Q: A phenylalanine, among aliphatic side chains on neighbouring strands, marks this site on a bacterial cupin type-2 domain-containing protein. The binder is a nanobody, numbered sequentially rather than by an antibody scheme.

Target: MKTATEVVKLDHVISDLLPSCQTGSVEVQRDIPHHEHEPHTHPCDELLHVIRGSITFYIDGEPFTCFKGDRLSLKRNTPHSSKAGPNGCTYVIAVLKS

Starting nanobody: QVQLVESGGGLVQAGGSLRLSCAASGRTFIIRGSGWFRQAPGKEREIVGAIRSSDGGTYYADSVRGRVTISRDYAQNTVYLQMNSLKPEDTAVYYCAAGRRRPEDPYLPEEEVDYWGQGTQVTVSS

Predicted starting complex, target first:
Amino acid sequence: MKTATEVVKLDHVISDLLPSCQTGSVEVQRDIPHHEHEPHTHPCDELLHVIRGSITFYIDGEPFTCFKGDRLSLKRNTPHSSKAGPNGCTYVIAVLKS
Amino acid sequence: QVQLVESGGGLVQAGGSLRLSCAASGRTFIIRGSGWFRQAPGKEREIVGAIRSSDGGTYYADSVRGRVTISRDYAQNTVYLQMNSLKPEDTAVYYCAAGRRRPEDPYLPEEEVDYWGQGTQVTVSS
């Protein structure tokens, strides 16, 4: 029996996160298992989409654990840190500029 | 921490169309399911439809199936409800709803809603 696999193309993710009328950039980030990012802020709003693995963001003392397909909305100037899960994480970061 | 604000409600003639919007705002959030509920006077609130964030899968209640479409704009954190072929029985206050739990199907049980909007009135005249 043949099973069809639904594939989400990257340009669909980019179009959802950064439509043509929005100036910004898109970055792909890969964190190895348990990789940590120190607390920091960004001057722009960001939308994050997890492609593979998992990552936990720590924001205002609260954990936000994201798995494949999850999208995190992060308002500018929000202090946060992160830790990749046991299988690492690949995620897309859309930076929304003026 | 997340505010949902509906807009687009109003008075429309039977057979007409109306598009509702629900904008989400907050410092940070993950929404894994979104949807629309409605409550007519004297009736219990009922689901109209829902969309799952991970894959865009949709659910529609039988009473509206074929007449409504849920869509989204992630850059604006907005979910839309397009309603066509409106009937007087569609008259209700429509509520935007969002949940943080990952649903196994695109259905959004009322008990799993973490955030509600204040509601927008839709009135369909005959």
């Amino acid at each position: 029996m043949k099973t069809a696999t639904e594939v989400v193309k990257l340009d669909h993710v980019i179009s959802d996160l950064l439509p043509s009328c929005q100036t910004g950039s898109v970055e792909v980030q890969r964190d190895i298992p348990h990789h940590e990012h120190e607390p920091h802020t960004h001057p722009c709003d960001e939308l994050l989409h997890v492609i593979r693995g998992s990552i936990t963001f720590y924001i205002d003392g609260e954990p936000f654990t994201c798995f494949k397909g999850d999208r995190l909305s992060l308002k500018r100037n929000t202090p946060h840190s992160s830790k990749a899960g046991p299988n690492g994480c690949t995620y897309v970061i859309a930076v929304l500029k003026s | 921490q997340v505010q949902l604000v509906e807009s687009g409600g109003g008075l429309v003639q039977a057979g007409g169309s109306l598009r509702l919007s629900c904008a989400a705002s907050g410092r940070t959030f993950i929404i894994r399911g979104s949807g629309w509920f409605r409550q007519a006077p004297g009736k219990e609130r009922e689901i109209v439809g829902a969309i799952r964030s991970s894959d865009g899968g949709t659910y529609y209640a039988d009473s509206v199936r074929g007449r409504v479409t849920i869509s989204r704009d992630y850059a604006q954190n907005t979910v839309y409800l397009q309603m066509n072929s409106l009937k007087p029985e569609d008259t209700a206050v429509y509520y935007c709803a969002a949940g943080r739990r990952r649903p196994e199907d695109p259905y959004l049980p009322e008990e799993e809603v973490d955030y509600w909007g204040q509601g927008t009135q839709v009135t369909v005249s005959s």

How do they meet?

A: Mainly through the binder's CDR1, which pairs backbone to backbone with a target strand and covers that phenylalanine, F64. Every structure and outcome here is a computed prediction, plausible but unconfirmed by measurement.

Q: Taking the start as the working design, does G26L/R27G/F29Y/S53Y hold the target more tightly?

A: Seemingly not; its predicted grip loosens, and no reliable pose emerges. Glycine cannot keep binder R27's salt bridge to target D60, though any of the four replacements could contribute.

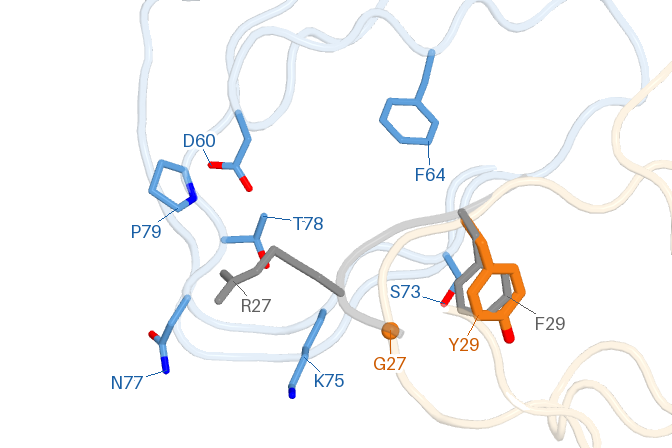
R27G and F29Y near target D60, S73 and T78, with old side chains gray, new ones orange and target residues blue. In every panel, a dashed line is a polar contact in that particular model; the text follows the consensus of the predictions, so the two can differ.

Q: Does R32H give the target a stronger partner?

A: No, a weaker one is predicted. Binder R32 forms a salt bridge with target D70 and hydrogen-bonds to the T65 backbone. Histidine, shorter and mostly neutral, probably cannot do both, although its placement is uncertain.

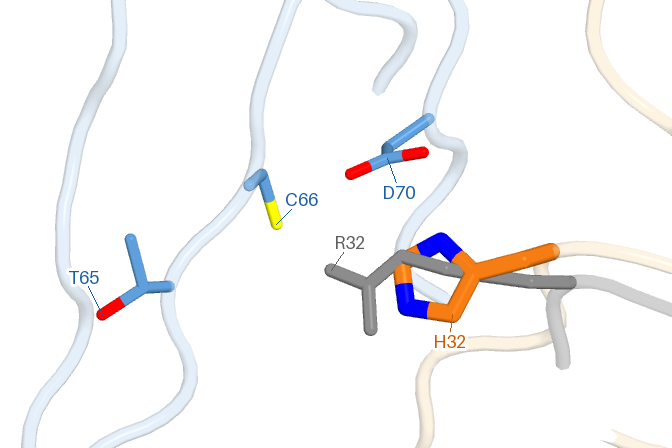
R32H beside target T65, C66 and D70.

Q: How would you categorise T28S/F29L/R32H/S53Q?

A: As strongly affinity-reducing in the model, with no dependable pose. Beyond R32H, it trims binder T28, which rests against target I59, F64 and L74, and binder F29, which lies on target S73. Lost packing may compound the damage.

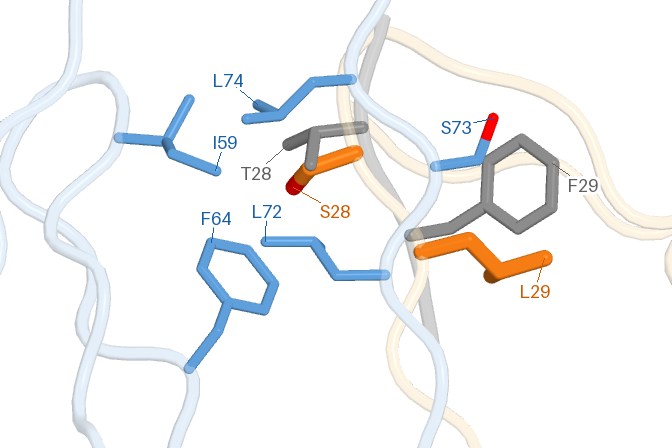
T28S and F29L near target I59, F64 and S73.

Q: Would binding suffer with R27N/F29S/I30S/R102N?

A: Yes, predicted binding suffers badly. The arginines pairing with target D60 and D70 go, as does binder I30's hydrophobic contact with target F64, C66 and L72. The pose is unresolved, and these losses cannot be separated.

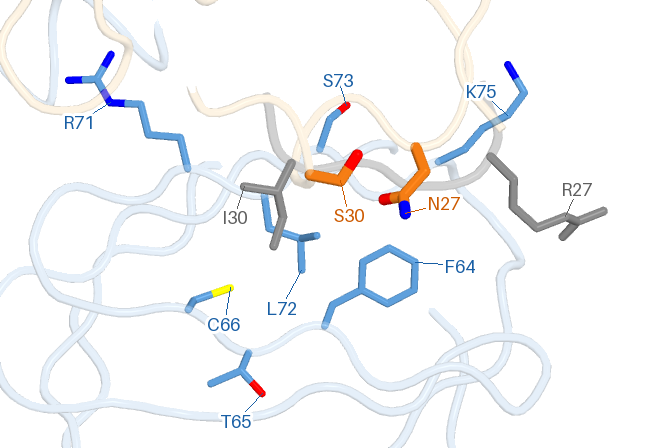
R27N and I30S laid onto the earlier pose, near target F64, C66 and K75.

Q: Is R27V/F29T/I30V/S54H a better binder than the working design?

A: No, it is modelled as far poorer, without a settled pose. Three CDR1 side chains shrink, plausibly costing both packing and the charge pair with target D60.

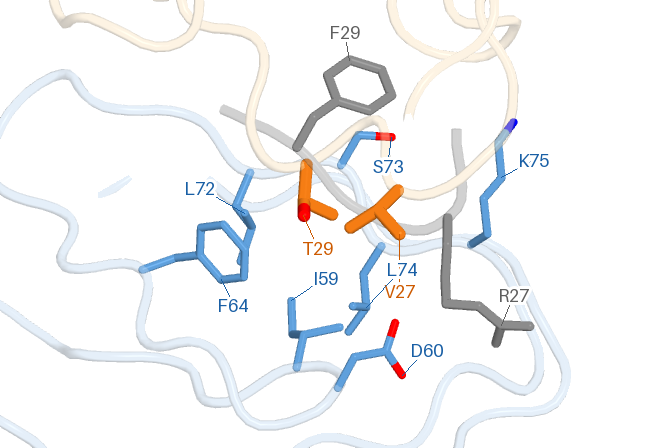
F29T and R27V near target I59, D60 and S73.

Q: Does R27Q/I30T/R32Q/R102F tighten the hold?

A: Seemingly not; the computed grip loosens sharply, and the model cannot place the binder with confidence. Removing three arginines that face target D60 and D70 may matter, as may making binder position 30 more polar.

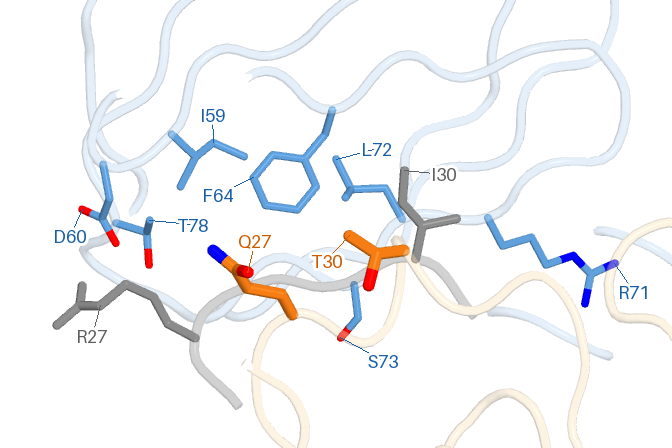
R27Q and I30T laid onto the earlier pose, near target D60, F64 and L72.

Q: Does S54T make a stronger partner?

A: No, an equivalent one is expected. Either side chain sits against target G69. Binder R102's salt bridge to target D70 disappears, but so does a like-charge approach between binder R72 and target R71. The start remains the working design.

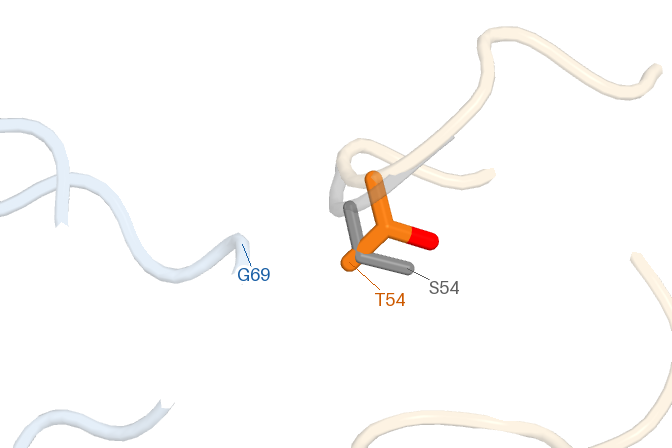
S54T beside target G69.

Q: Which category does T28Q fall into?

A: Affinity-neutral, by prediction, so it is not kept. Glutamine still meets target I59 and F64, though not L74. Its methylenes may substitute for threonine's nonpolar surface.

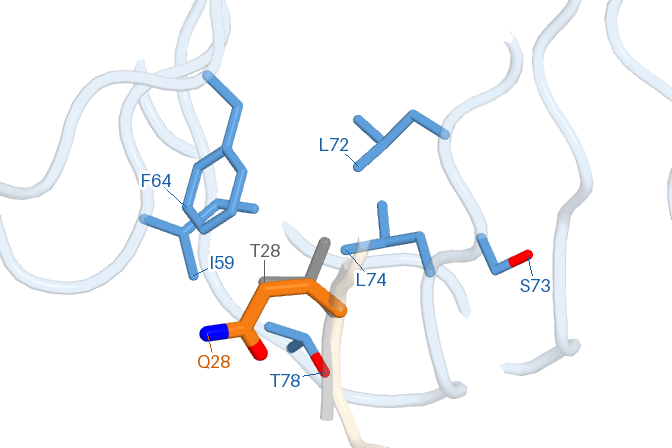
T28Q among target I59, F64 and L74.

Q: Would G33T hurt binding?

A: No, predicted binding improves greatly, and this becomes the working design. Neither residue steadily touches the target, but the pose shifts. Binder I31 gains packing and a backbone hydrogen bond with target R71, and binder R52 bonds to the target's A4 backbone. Binder I30 leaves target L72, and binder R102 loses its salt bridge. Threonine, less flexible than glycine, may favor a CDR1 shape that extends the strand pairing.

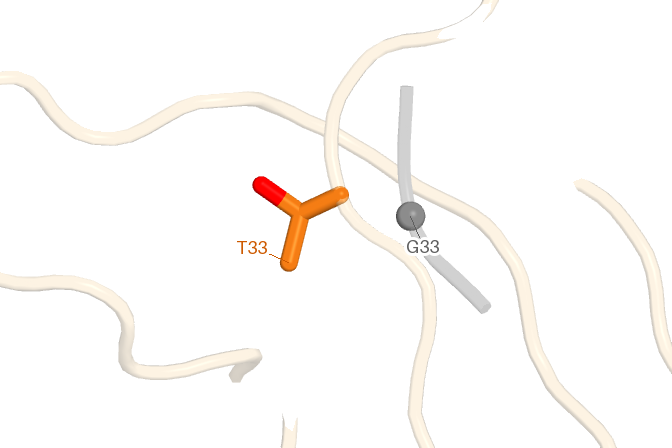
G33T, with no target residue close enough to draw.

Q: Does adding G56D make a better binder?

A: No, a much poorer one in the model. Binder position 56 has no steady contact either way, yet the pose moves and binder I31 loses its hold on target R71. The effect appears indirect, perhaps through CDR2's shape.

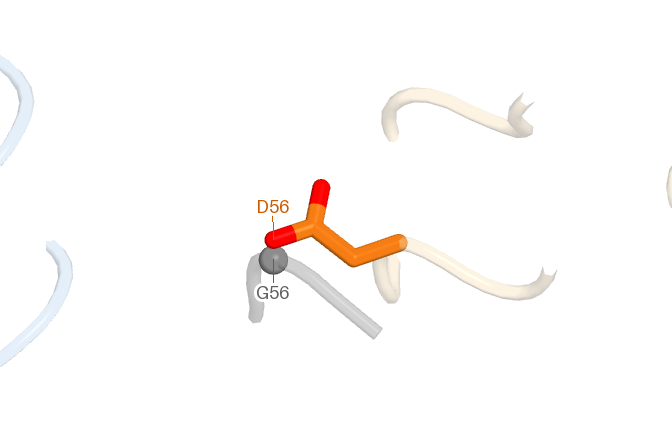
G56D, with no target residue within drawing range.

Q: Does R27K/S53R/Y59F/P103V grip more tightly?

A: Seemingly not; the predicted grip is far looser and the pose unclear. In the working design, binder S53 hydrogen-bonds with target G69 and R71, so arginine there might meet repulsion. Lysine might also suit target D60 less well. This trial isolates neither.

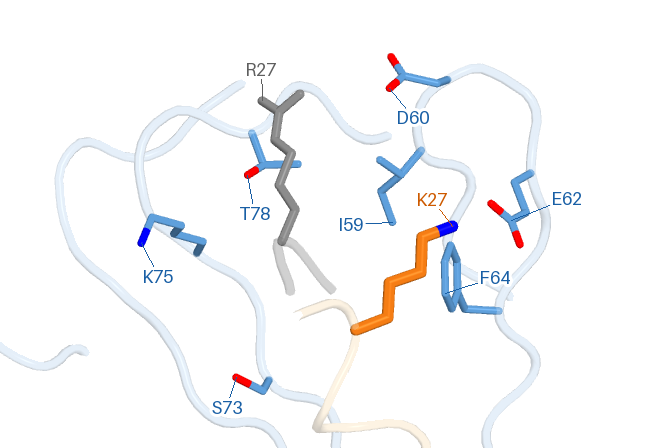
R27K laid onto the earlier pose, near target D60, K75 and T78.

Q: Does D55N offer the target a stronger partner?

A: No, a much weaker one is computed. Binder D55 lies against target E6 and bonds to the V7 backbone, whereas asparagine makes no lasting contact. Nearby binder R52 and S53 also lose hydrogen bonds, suggesting that these contacts depend on each other.

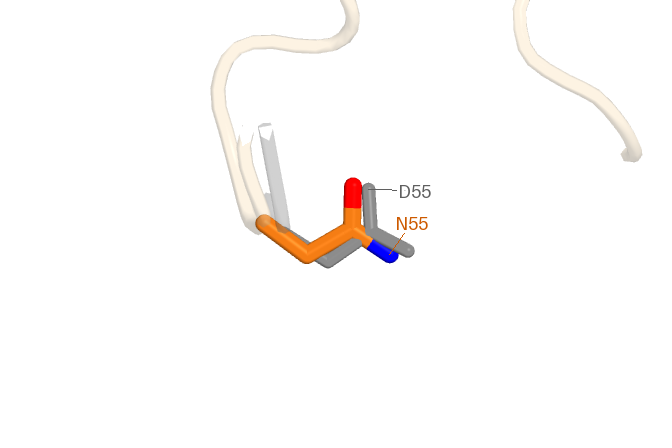
D55N, with the old binder laid onto the new pose and no target residue close enough to draw.

Q: How would you classify F29W?

A: As strongly affinity-reducing, by prediction. Binder F29 rests on target S73 and pairs with its backbone. The bulkier indole may disturb that pairing, but there is no trustworthy pose to show it.

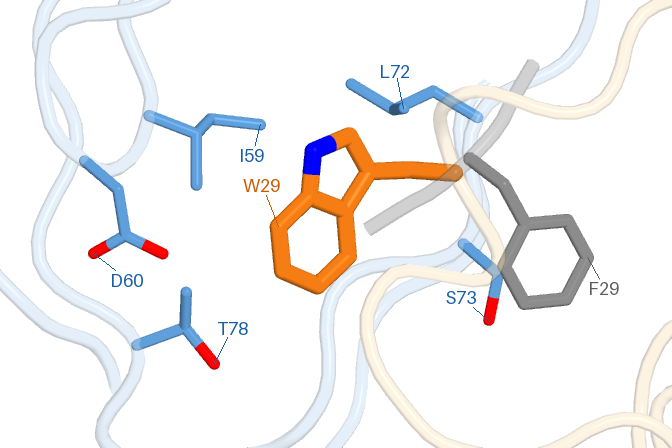
F29W near target I59, L72 and S73.

Q: Would binding suffer with R32K?

A: Yes, severely in the model, and the pose becomes uncertain. Lysine keeps the charge, so, as with histidine, the missing feature may be arginine's reach to both target D70 and T65.

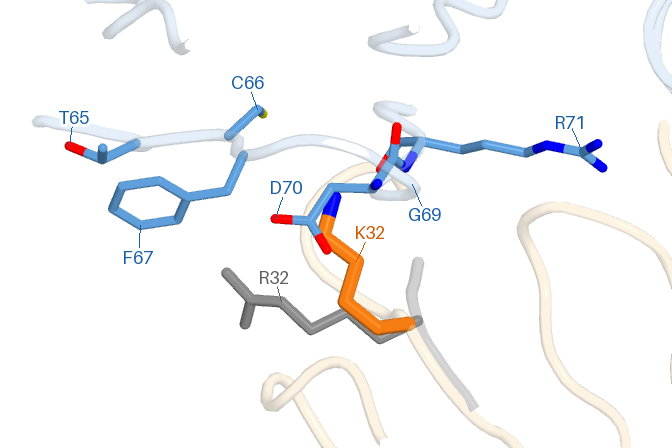
R32K laid onto the earlier pose, near target T65, F67 and D70.

Q: Is S53G/D55N/G56D/R102K better than the working design?

A: Yes, it is predicted to be the better binder, and all four replacements carry forward. In a shifted pose, binder N55 hydrogen-bonds to target D16, while binder I31 and Y74 gain packing against target S73 and L17 respectively. Binder G53 only grazes target R71, and binder R32 loses its bond to target T65.

D55N and G56D each hurt alone, so context matters. Glycine at 53 might let CDR2 settle differently, but no single replacement can take the credit.

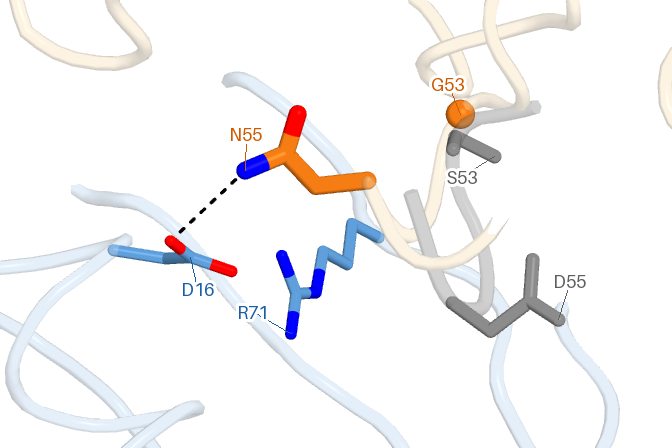
D55N and S53G near target D16 and R71, with the old binder laid onto the new pose.

Q: Does T28L hold on more tightly?

A: Seemingly yes; the modelled grip tightens, and leucine is kept. It retains threonine's contacts with target I59, F64, L72 and L74 and also reaches F57. Binder R27 and R101 gain packing against target I59 and F67 respectively, though binder I30 leaves target F64. Since glutamine makes no difference in the starting design, nonpolar bulk probably counts for more than length.

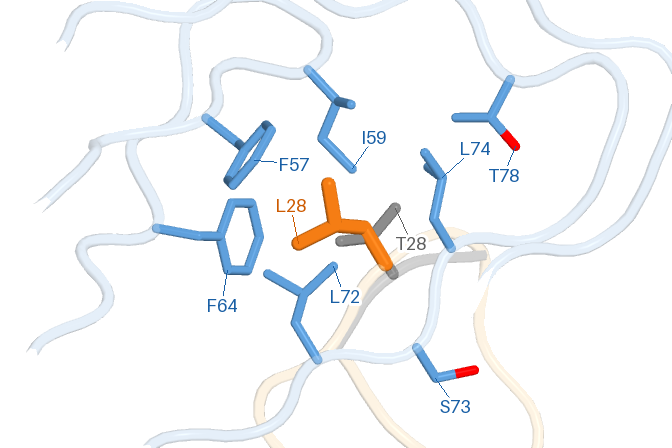
T28L among target F57, I59, F64, L72 and L74.

Q: Which design is best overall?

A: The one carrying T28L/G33T/S53G/D55N/G56D/R102K. It is predicted to bind far better than the start, with a confidently modelled interface.

Final nanobody: QVQLVESGGGLVQAGGSLRLSCAASGRLFIIRTSGWFRQAPGKEREIVGAIRGSNDGTYYADSVRGRVTISRDYAQNTVYLQMNSLKPEDTAVYYCAAGRRKPEDPYLPEEEVDYWGQGTQVTVSS

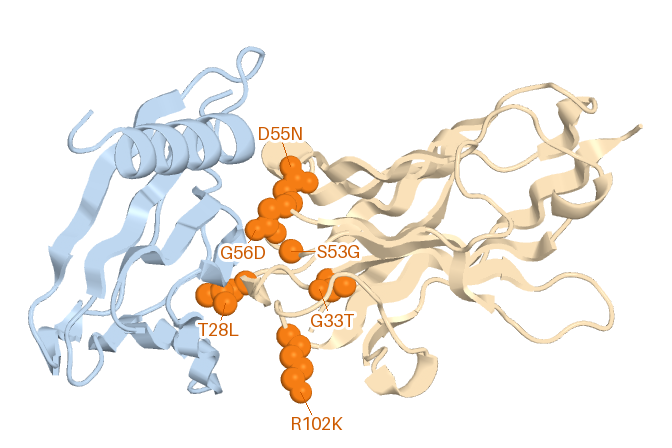
The final complex, target pale blue and binder pale orange, with side chains that differ from the start as orange spheres.

Q: What does this target want from a binder?

A: The predictions favor a CDR1 whose R27, F29 and I31 pair with the backbone of target K75, S73 and R71, apparently helped by threonine at binder position 33. They favor leucine at 28 for the hydrophobic patch around target F64, and retain binder I30 against target C66.

Arginines meet the acidic residues: binder R27 at target D60, and R32 or, in the final design, R101 at target D70. Binder N55 and framework Y74 engage the helix at target D16, while binder N77 bonds to target S73.

The predictions discourage tryptophan at binder position 29, histidine or lysine at 32 while it bridges target T65 and D70, and stripping several CDR1 side chains at once. CDR2 replacements are best judged in combination, since their computed effects depend on what accompanies them.